Client: The target is a VapC45 PIN-like domain protein from Alphaproteobacteria. The site mixes acidic, basic and nonpolar side chains across helices and strands, so how does a nanobody cover the greasy parts without leaving buried charges unpaired?

The target sequence is MKVMVDNDLPPRLARVLHIIFEDEGDEIVALRDKFGRANLKDEEWIRELATEGRWAVLSADKRIAKQRPSRELFIGAGLVGFFFPPSLQKQALYRQAARVISLWPDIRDQVRLNANGCFEMPSKGRRFRQIGR

The starting nanobody is QVQLVESGGGLVQPGGSLRLSCAASGIILSKSNVGWYRQAPGKQRELVARSLSYGLTYYADSVKGRFTISRDNDKSTVYLQMNSLKPEDTAVYYCNIAEVNGNGNIATDSWGQGTQVTVSS

Folding the sequences together gives this model.
């Protein structure tokens, strides 16, 4: 599973996840590490990821999923997005990492079962909810 | 001061090979993201290859399978092996080395002056 961590999340989150899950064949990278710059617009990195096969995205910016033009571009690129709720976005790195690690099997299942989509990560439990429905 | 010196460019026939080198001084290469970029006349500088400090590598689609980035941290040198060269690979090739701090942000971002690669029949 290939996962990109958007610029509004800490780049170290990507490194921690990659170290933990690389032995399971997963690849996790921060946007700025992958592209060598941080100033890409959403449409730029979405189009680049579309050319590389299937990617999942971790982000805290729900506007990508809530605004119809950006959501349609994201879904049309074949991406699966996981968006942090506000309560998780405000937490320290180790709590964010712990939550994402605990949900990793469910994230992998969402990516396997869905060709695309935007999902909110649950603050409690394990049920993902689709954004923009 | 960080100084980067590229070498290994030149004129080569289509299908040929070149190996670019980038010698770095004043930087800890093992803590750095490294990359090769190229710029053809009248075009924007484009990413060719990146190697992250934690082992991931990325290539532009146009060079995938033909080019290989590597590094020797002990010699503070970054390499680009270019095989099956095409006229479309003609450009000035630039080395980029970005040292990453403890937060994962770029602390230092350094560029070489470039080396010309010309692929001509």
């Amino acid at each position: 599973m290939k996962v990109m961590v958007d610029n509004d999340l800490p780049p170290r989150l990507a490194r921690v996840l990659h170290i933990i899950f690389e032995d399971e064949g997963d690849e996790i990278v921060a946007l700025r590490d992958k592209f060598g710059r941080a100033n890409l617009k959403d449409e730029e990195w979405i189009r680049e990821l579309a050319t590389e096969g299937r990617w999942a995205v971790l982000s805290a910016d729900k506007r990508i999923a809530k605004q119809r033009p950006s959501r349609e571009l994201f879904i049309g690129a074949g991406l699966v997005g996981f968006f942090f709720p506000p309560s998780l976005q405000k937490q320290a790195l180790y709590r964010q990492a712990a939550r994402v690690i605990s949900l990793w099997p469910d994230i992998r299942d969402q990516v396997r079962l869905n060709a695309n989509g935007c999902f909110e990560m649950p603050s409690k439990g394990r049920r993902f909810r689709q954004i923009g429905r | 001061q960080v100084q980067l010196v590229e070498s290994g460019g030149g004129l080569v026939q289509p299908g040929g090979s070149l190996r670019l080198s980038c010698a770095a001084s004043g930087i800890i290469l093992s803590k750095s993201n490294v990359g090769w970029y190229r710029q053809a006349p009248g075009k924007q500088r484009e990413l060719v290859a990146r190697s992250l400090s934690y082992g991931l590598t990325y290539y532009a689609d146009s060079v995938k399978g033909r080019f290989t980035i590597s590094r020797d941290n002990d010699k503070s040198t970054v390499y680009l092996q270019m095989n099956s060269l095409k006229p479309e690979d003609t450009a000035v090739y630039y080395c980029n080395i970005a040292e990453v701090n403890g937060n994962g942000n770029i602390a230092t971002d350094s560029w070489g002056q470039g080396t010309q690669v010309t692929v001509s029949s």

Consultant: The structures and outcomes here all come from a predictive model, so real binding may differ. Numbering runs sequentially along each chain, without an antibody scheme. The starting nanobody has no reliably predicted placement on the target.

Client: Were the binder to carry Arg50Tyr, in CDR2, how would it fare?

Consultant: Likely worse than the start. The change trades a positive charge for an aromatic ring, but neither version docks convincingly, so contacts cannot explain the predicted loss.

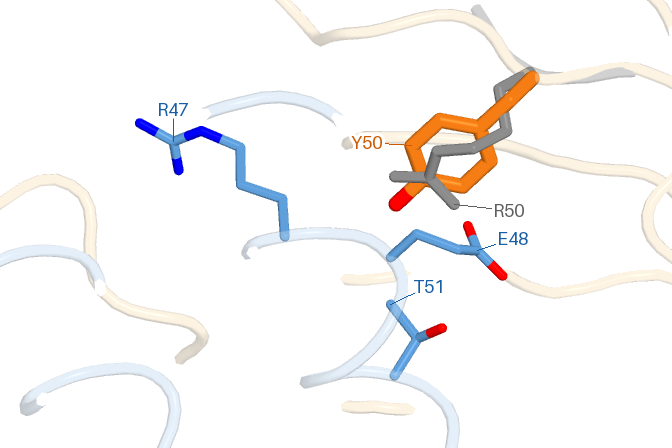
Arg50Tyr near target Arg47, Glu48 and Thr51, with the old binder overlaid on the new pose; old side chains are gray, new ones orange and target residues blue. Here and below, any dashes link polar atoms that lie close in one sampled model; only those that persist from model to model count as bonds in the text.

Client: What is the expected outcome of Leu56Gln, also in CDR2?

Consultant: Probably diminished binding. Glutamine puts a polar amide where there was hydrocarbon. With both placements uncertain, I cannot tie that to a contact.

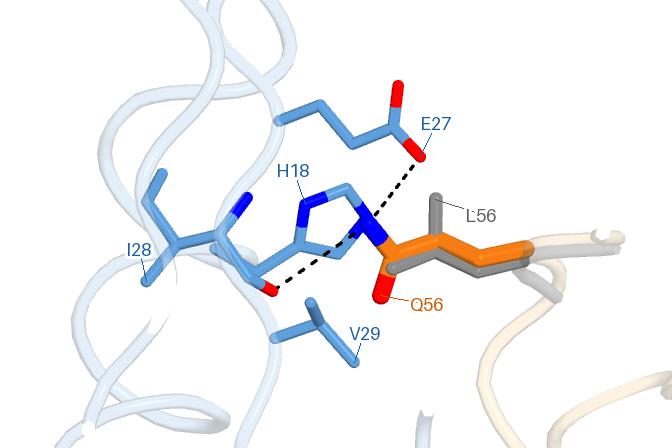
Leu56Gln with target His18, Glu27, Ile28 and Val29.

Client: Weaker or stronger with Asn105Val, in CDR3?

Consultant: Weaker, by prediction. Valine removes the side chain's ability to hydrogen bond, but again there is no dependable pose to interpret. The start remains the best design so far.

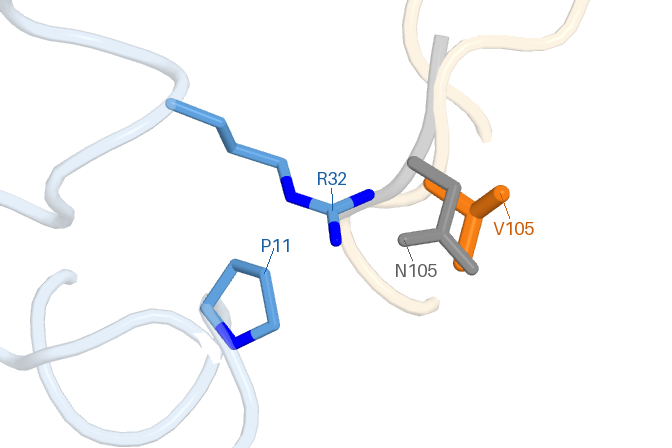
Asn105Val with target Pro11 and Arg32.

Client: How does Tyr54Ser + Asn105Asp affect binding strength?

Consultant: Predicted strength increases, and a credible pose appears. The binder's Ser54, in CDR2, just grazes target His18, while its Asp105 has no consistent partner. Removing a bulky ring may help CDR2 settle, or the negative charge may suit the target's arginines; the two changes cannot be separated. Both carry forward in the new best design so far.

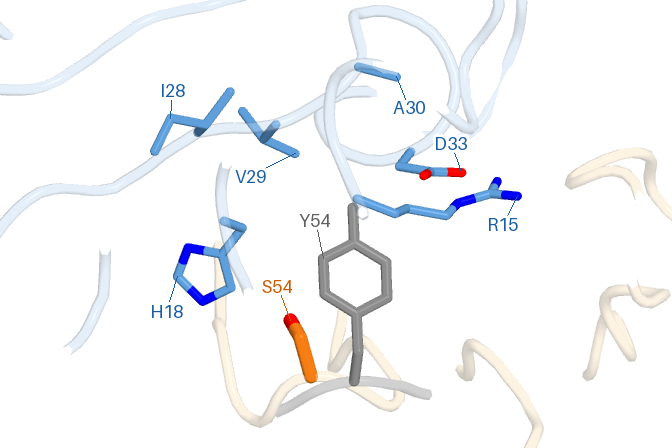
Tyr54Ser with target Arg15, His18, Ile28, Val29 and Asp33.

Client: I'm deciding whether to order Leu56Ser on that background. Better or worse?

Consultant: Much worse in the prediction. The binder's Leu56 rests against target His18 and Glu27, and with serine the pose becomes unreliable. Even charged residues have carbon surfaces to cover, and serine is probably too small and polar for that.

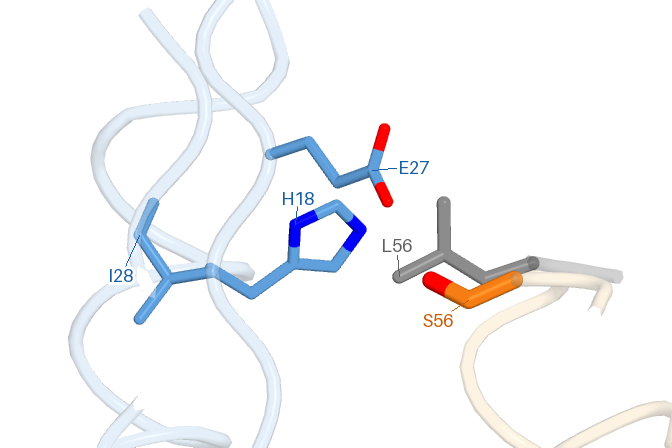
Leu56Ser overlaid on the earlier pose, with target His18, Glu27 and Ile28.

Client: Is Leu52Phe, in CDR2, likely to strengthen binding?

Consultant: No, it probably weakens it greatly. The binder's Leu52 lies against target Asp33, whereas the phenylalanine version finds no clear placement. Both side chains are hydrophobic, so I suspect the larger, rigid ring does not fit.

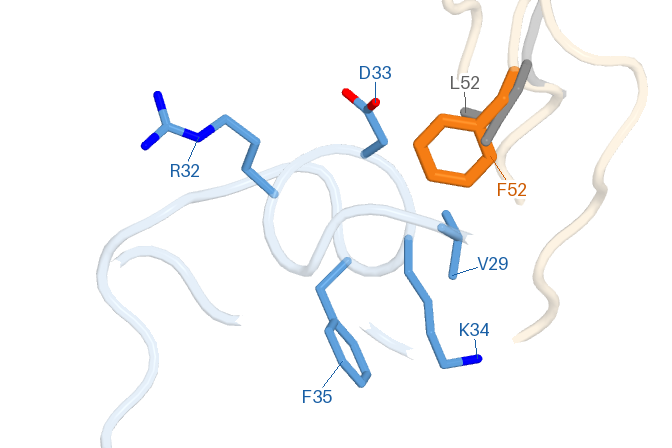
Leu52Phe overlaid on the earlier pose, with target Val29, Arg32, Asp33 and Lys34.

Client: How would Asn103Ser, in CDR3, compare with the best design so far?

Consultant: Likely on par. Either side chain only brushes target Arg12, which suggests that neither contributes much. A backbone hydrogen bond from the binder's Gly102 to that arginine disappears without evident cost. Asparagine stays.

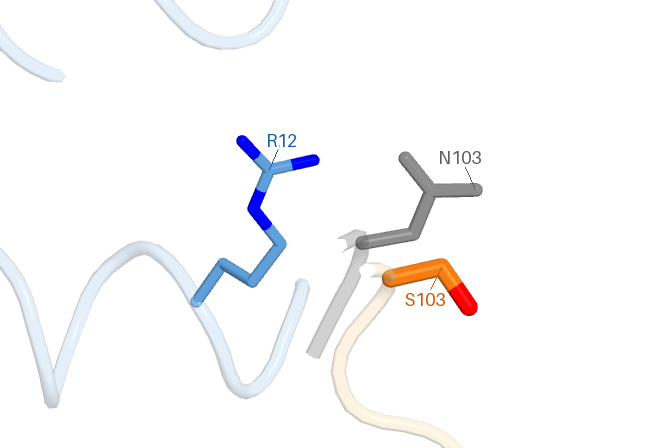
Asn103Ser with target Arg12.

Client: What should I expect from Tyr58Leu, in CDR2?

Consultant: Probably sharply diminished binding. The binder's Tyr58 hydrogen bonds to target Glu27 and packs against Glu27, Val29, Lys34 and Trp55. Tyrosine suits such a mixed patch, offering a ring for the carbon surfaces and a hydroxyl for the acid. Leucine has neither, which may be why the model can no longer place the binder.

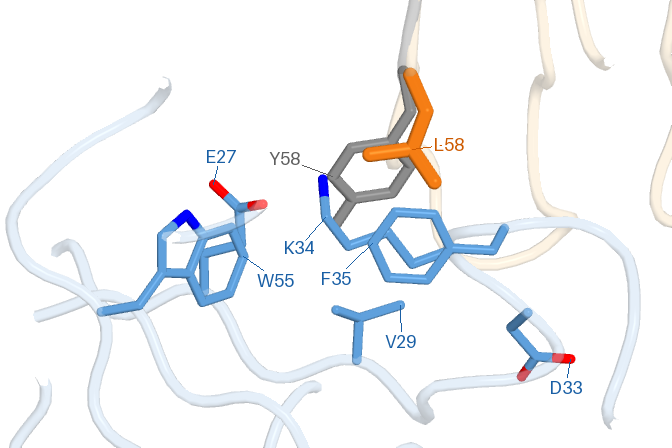
Tyr58Leu overlaid on the earlier pose, with target Glu27, Val29, Lys34 and Trp55.

Client: Does Leu56Met make the binder weaker or stronger?

Consultant: Weaker, the model suggests, although the pose survives. Methionine keeps leucine's contacts with target His18 and Glu27 and also reaches Ile28 and Val29. That wider reach does not explain a loss, though holding a more flexible chain still may carry a cost. Leucine stays.

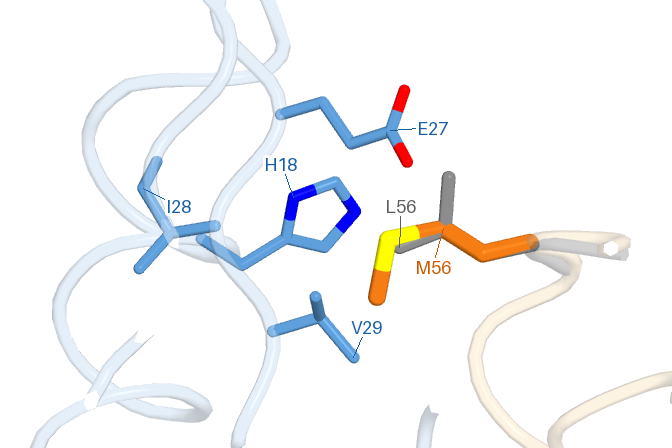
Leu56Met with target His18, Glu27, Ile28 and Val29.

Client: What impact does Asn33Phe, in CDR1, have?

Consultant: Computed binding strength falls steeply. The binder's Asn33 hydrogen bonds to the target's Asp33, and with phenylalanine there is no trustworthy pose. The ring cannot replace that bond and may crowd the acid.

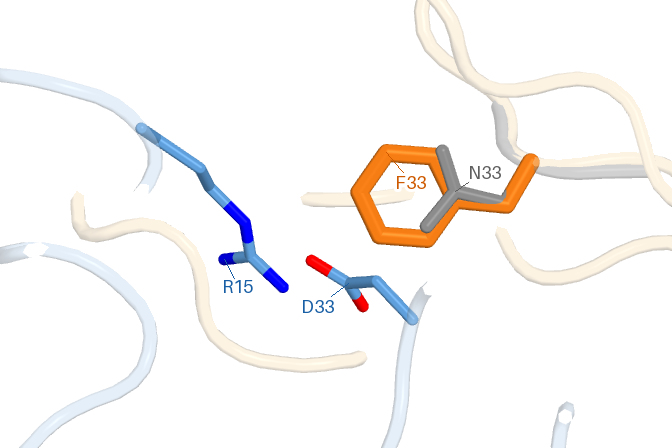
Asn33Phe overlaid on the earlier pose, with target Arg15 and Asp33.

Client: If I order Arg50Leu + Leu52Ile, does it bind better or worse?

Consultant: Far worse, as modelled, with no settled placement. The binder's Arg50 hydrogen bonds to the backbone of target Asp33 and lies against Phe35 and Gly36, while its Leu52 packs against Asp33. A leucine side chain cannot donate that bond, and isoleucine branches closer to the backbone than leucine does. Either change could be responsible.

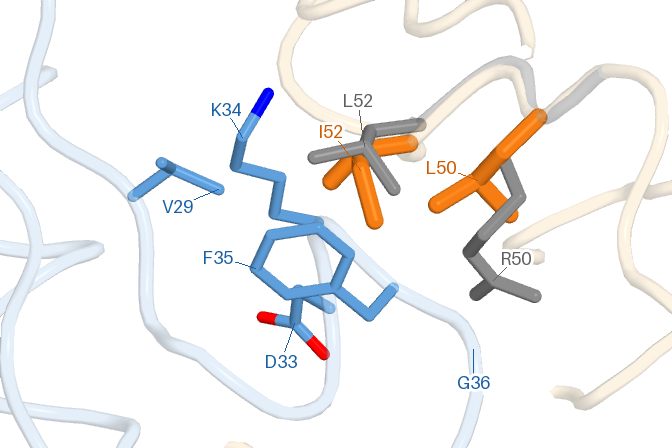
Arg50Leu + Leu52Ile overlaid on the earlier pose, with target Asp33, Phe35 and Gly36.

Client: Is Gly104Leu, in CDR3, likely to strengthen binding?

Consultant: Yes, likely, though the contacts do not show why. The glycine's backbone hydrogen bonds to target Arg15, whereas leucine only skims target Arg32. The binder's Gly102 also loses its backbone bond to target Arg12. Replacing glycine might restrict the loop helpfully, but that is conjecture. Leu104 joins Ser54 and Asp105 in the best design so far.

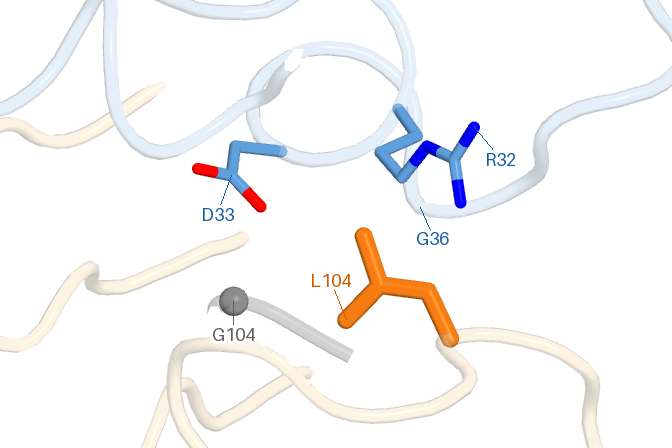
Gly104Leu with target Arg32, Asp33 and Gly36, the old binder overlaid on the new pose.

Client: Were that design to carry Arg50Gly, how would it fare?

Consultant: Likely far worse. Glycine removes the side chain that bonds to the backbone of target Asp33 and covers Gly36, and the docking becomes uncertain. Here the change stands alone, so it suggests that the arginine itself helps anchor the binder.

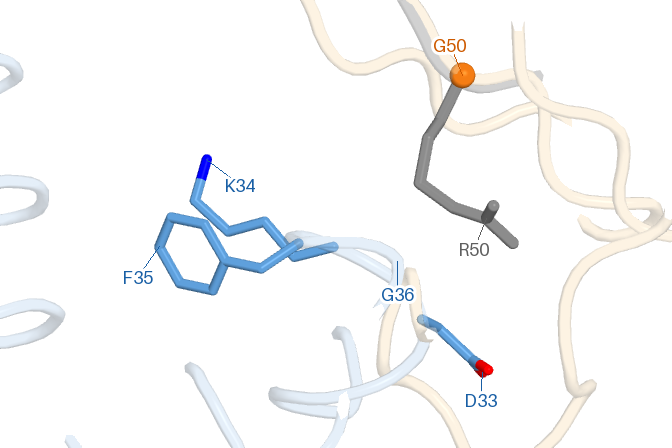
Arg50Gly overlaid on the earlier pose, with target Asp33, Phe35 and Gly36.

Client: What is the expected outcome of Tyr58Leu with Leu104 in place?

Consultant: Probably much diminished binding again. The tyrosine still bonds to target Glu27 and packs against Glu27, Val29 and Lys34, and leucine again leaves no dependable pose. The altered CDR3 apparently cannot compensate, though these comparisons do not separate the ring's role from the hydroxyl's.

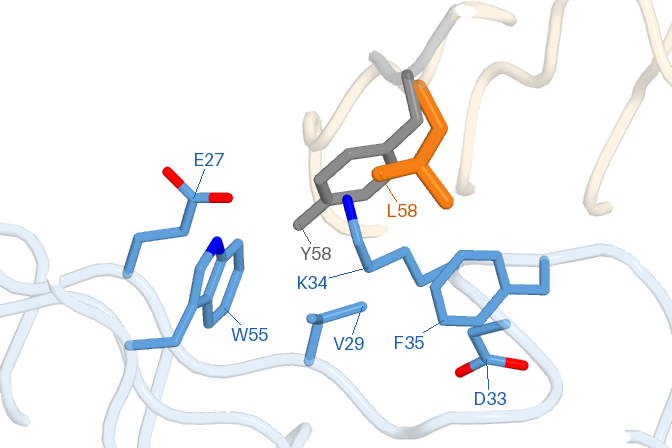
Tyr58Leu overlaid on the earlier pose, with target Glu27, Val29, Asp33 and Lys34.

Client: Weaker or stronger with Arg50Lys + Leu56Ile?

Consultant: Predicted to be much weaker, with no convincing placement. At stake are the arginine's contacts with target Asp33 and Gly36, and the leucine's with His18 and Glu27. Lysine keeps the charge but lacks arginine's flat, hydrogen-bonding head, and isoleucine keeps the size but alters the branching. Shape may matter at either position, but the pair cannot tell us which.

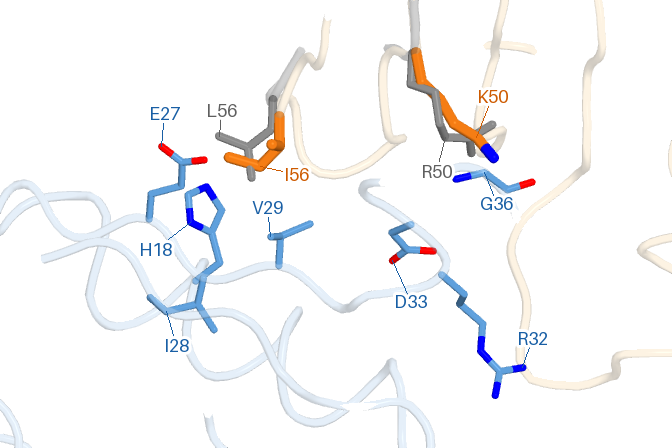
Arg50Lys + Leu56Ile overlaid on the earlier pose, with target His18, Glu27, Asp33 and Gly36.

Client: How does Val100Ile, in CDR3, affect binding strength?

Consultant: Predicted strength increases. Valine packs against target Arg15, while isoleucine makes only glancing contact, so the benefit seems indirect. The binder's Asn103 gains a backbone hydrogen bond to target Arg12, and its Leu104 now packs against Arg15 and bonds to it through the backbone. The extra carbon may reseat the loop. The bond between binder Asn33 and target Asp33 is lost, yet the candidate comes out ahead and is kept.

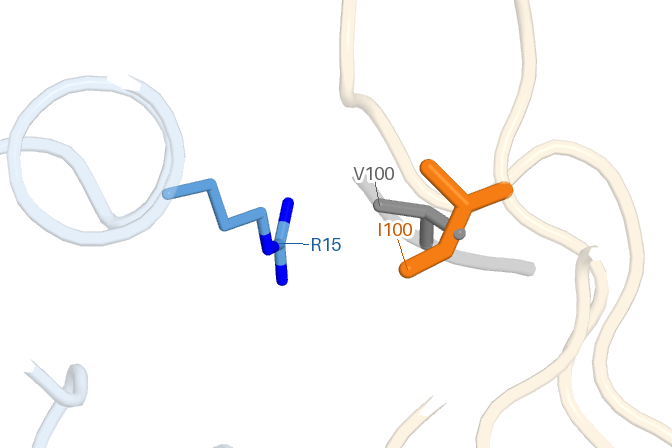
Val100Ile with target Arg15.

Client: Which design is best overall?

Consultant: The one carrying Tyr54Ser + Val100Ile + Gly104Leu + Asn105Asp. It is predicted to bind far better than the start, with moderate confidence in the interface.

Its sequence is QVQLVESGGGLVQPGGSLRLSCAASGIILSKSNVGWYRQAPGKQRELVARSLSSGLTYYADSVKGRFTISRDNDKSTVYLQMNSLKPEDTAVYYCNIAEINGNLDIATDSWGQGTQVTVSS

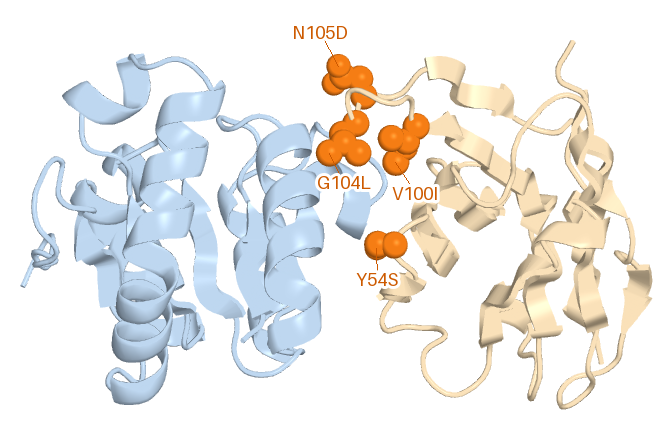
The final complex, with the target pale blue, the binder pale orange and side chains that differ from the start as orange spheres.

Client: So what does this target want from a binder?

Consultant: The predictions favor a closely fitted CDR2. That means arginine at binder position 50 for the backbone of target Asp33, leucine at 52 against that same residue, leucine at 56 against target His18 and Glu27, and tyrosine at 58 to bond with Glu27 and cover Val29 and Lys34.

In CDR3, they favor isoleucine at 100 and a hydrophobic side chain at 104, where leucine ends up against target Arg15, Val16 and Ile19. In the final model the binder's Asp105 forms a salt bridge with target Arg12, although it and Ser54 are supported only as a pair. Position 103 accepts serine in the design where it is tried, and its final hydrogen bond uses the backbone.

The framework also takes part, with binder Tyr37 bonding to the backbone of target Gly36 and binder Leu47 resting on target Phe35. The binder's Asp61 lies near target Glu48 and Glu52, a possible repulsion that no candidate addresses.

The predictions argue against phenylalanine at binder positions 33 or 52, against giving up Arg50 or Tyr58, and against polar side chains or methionine at 56, where touching more of the target does not mean better modelled binding.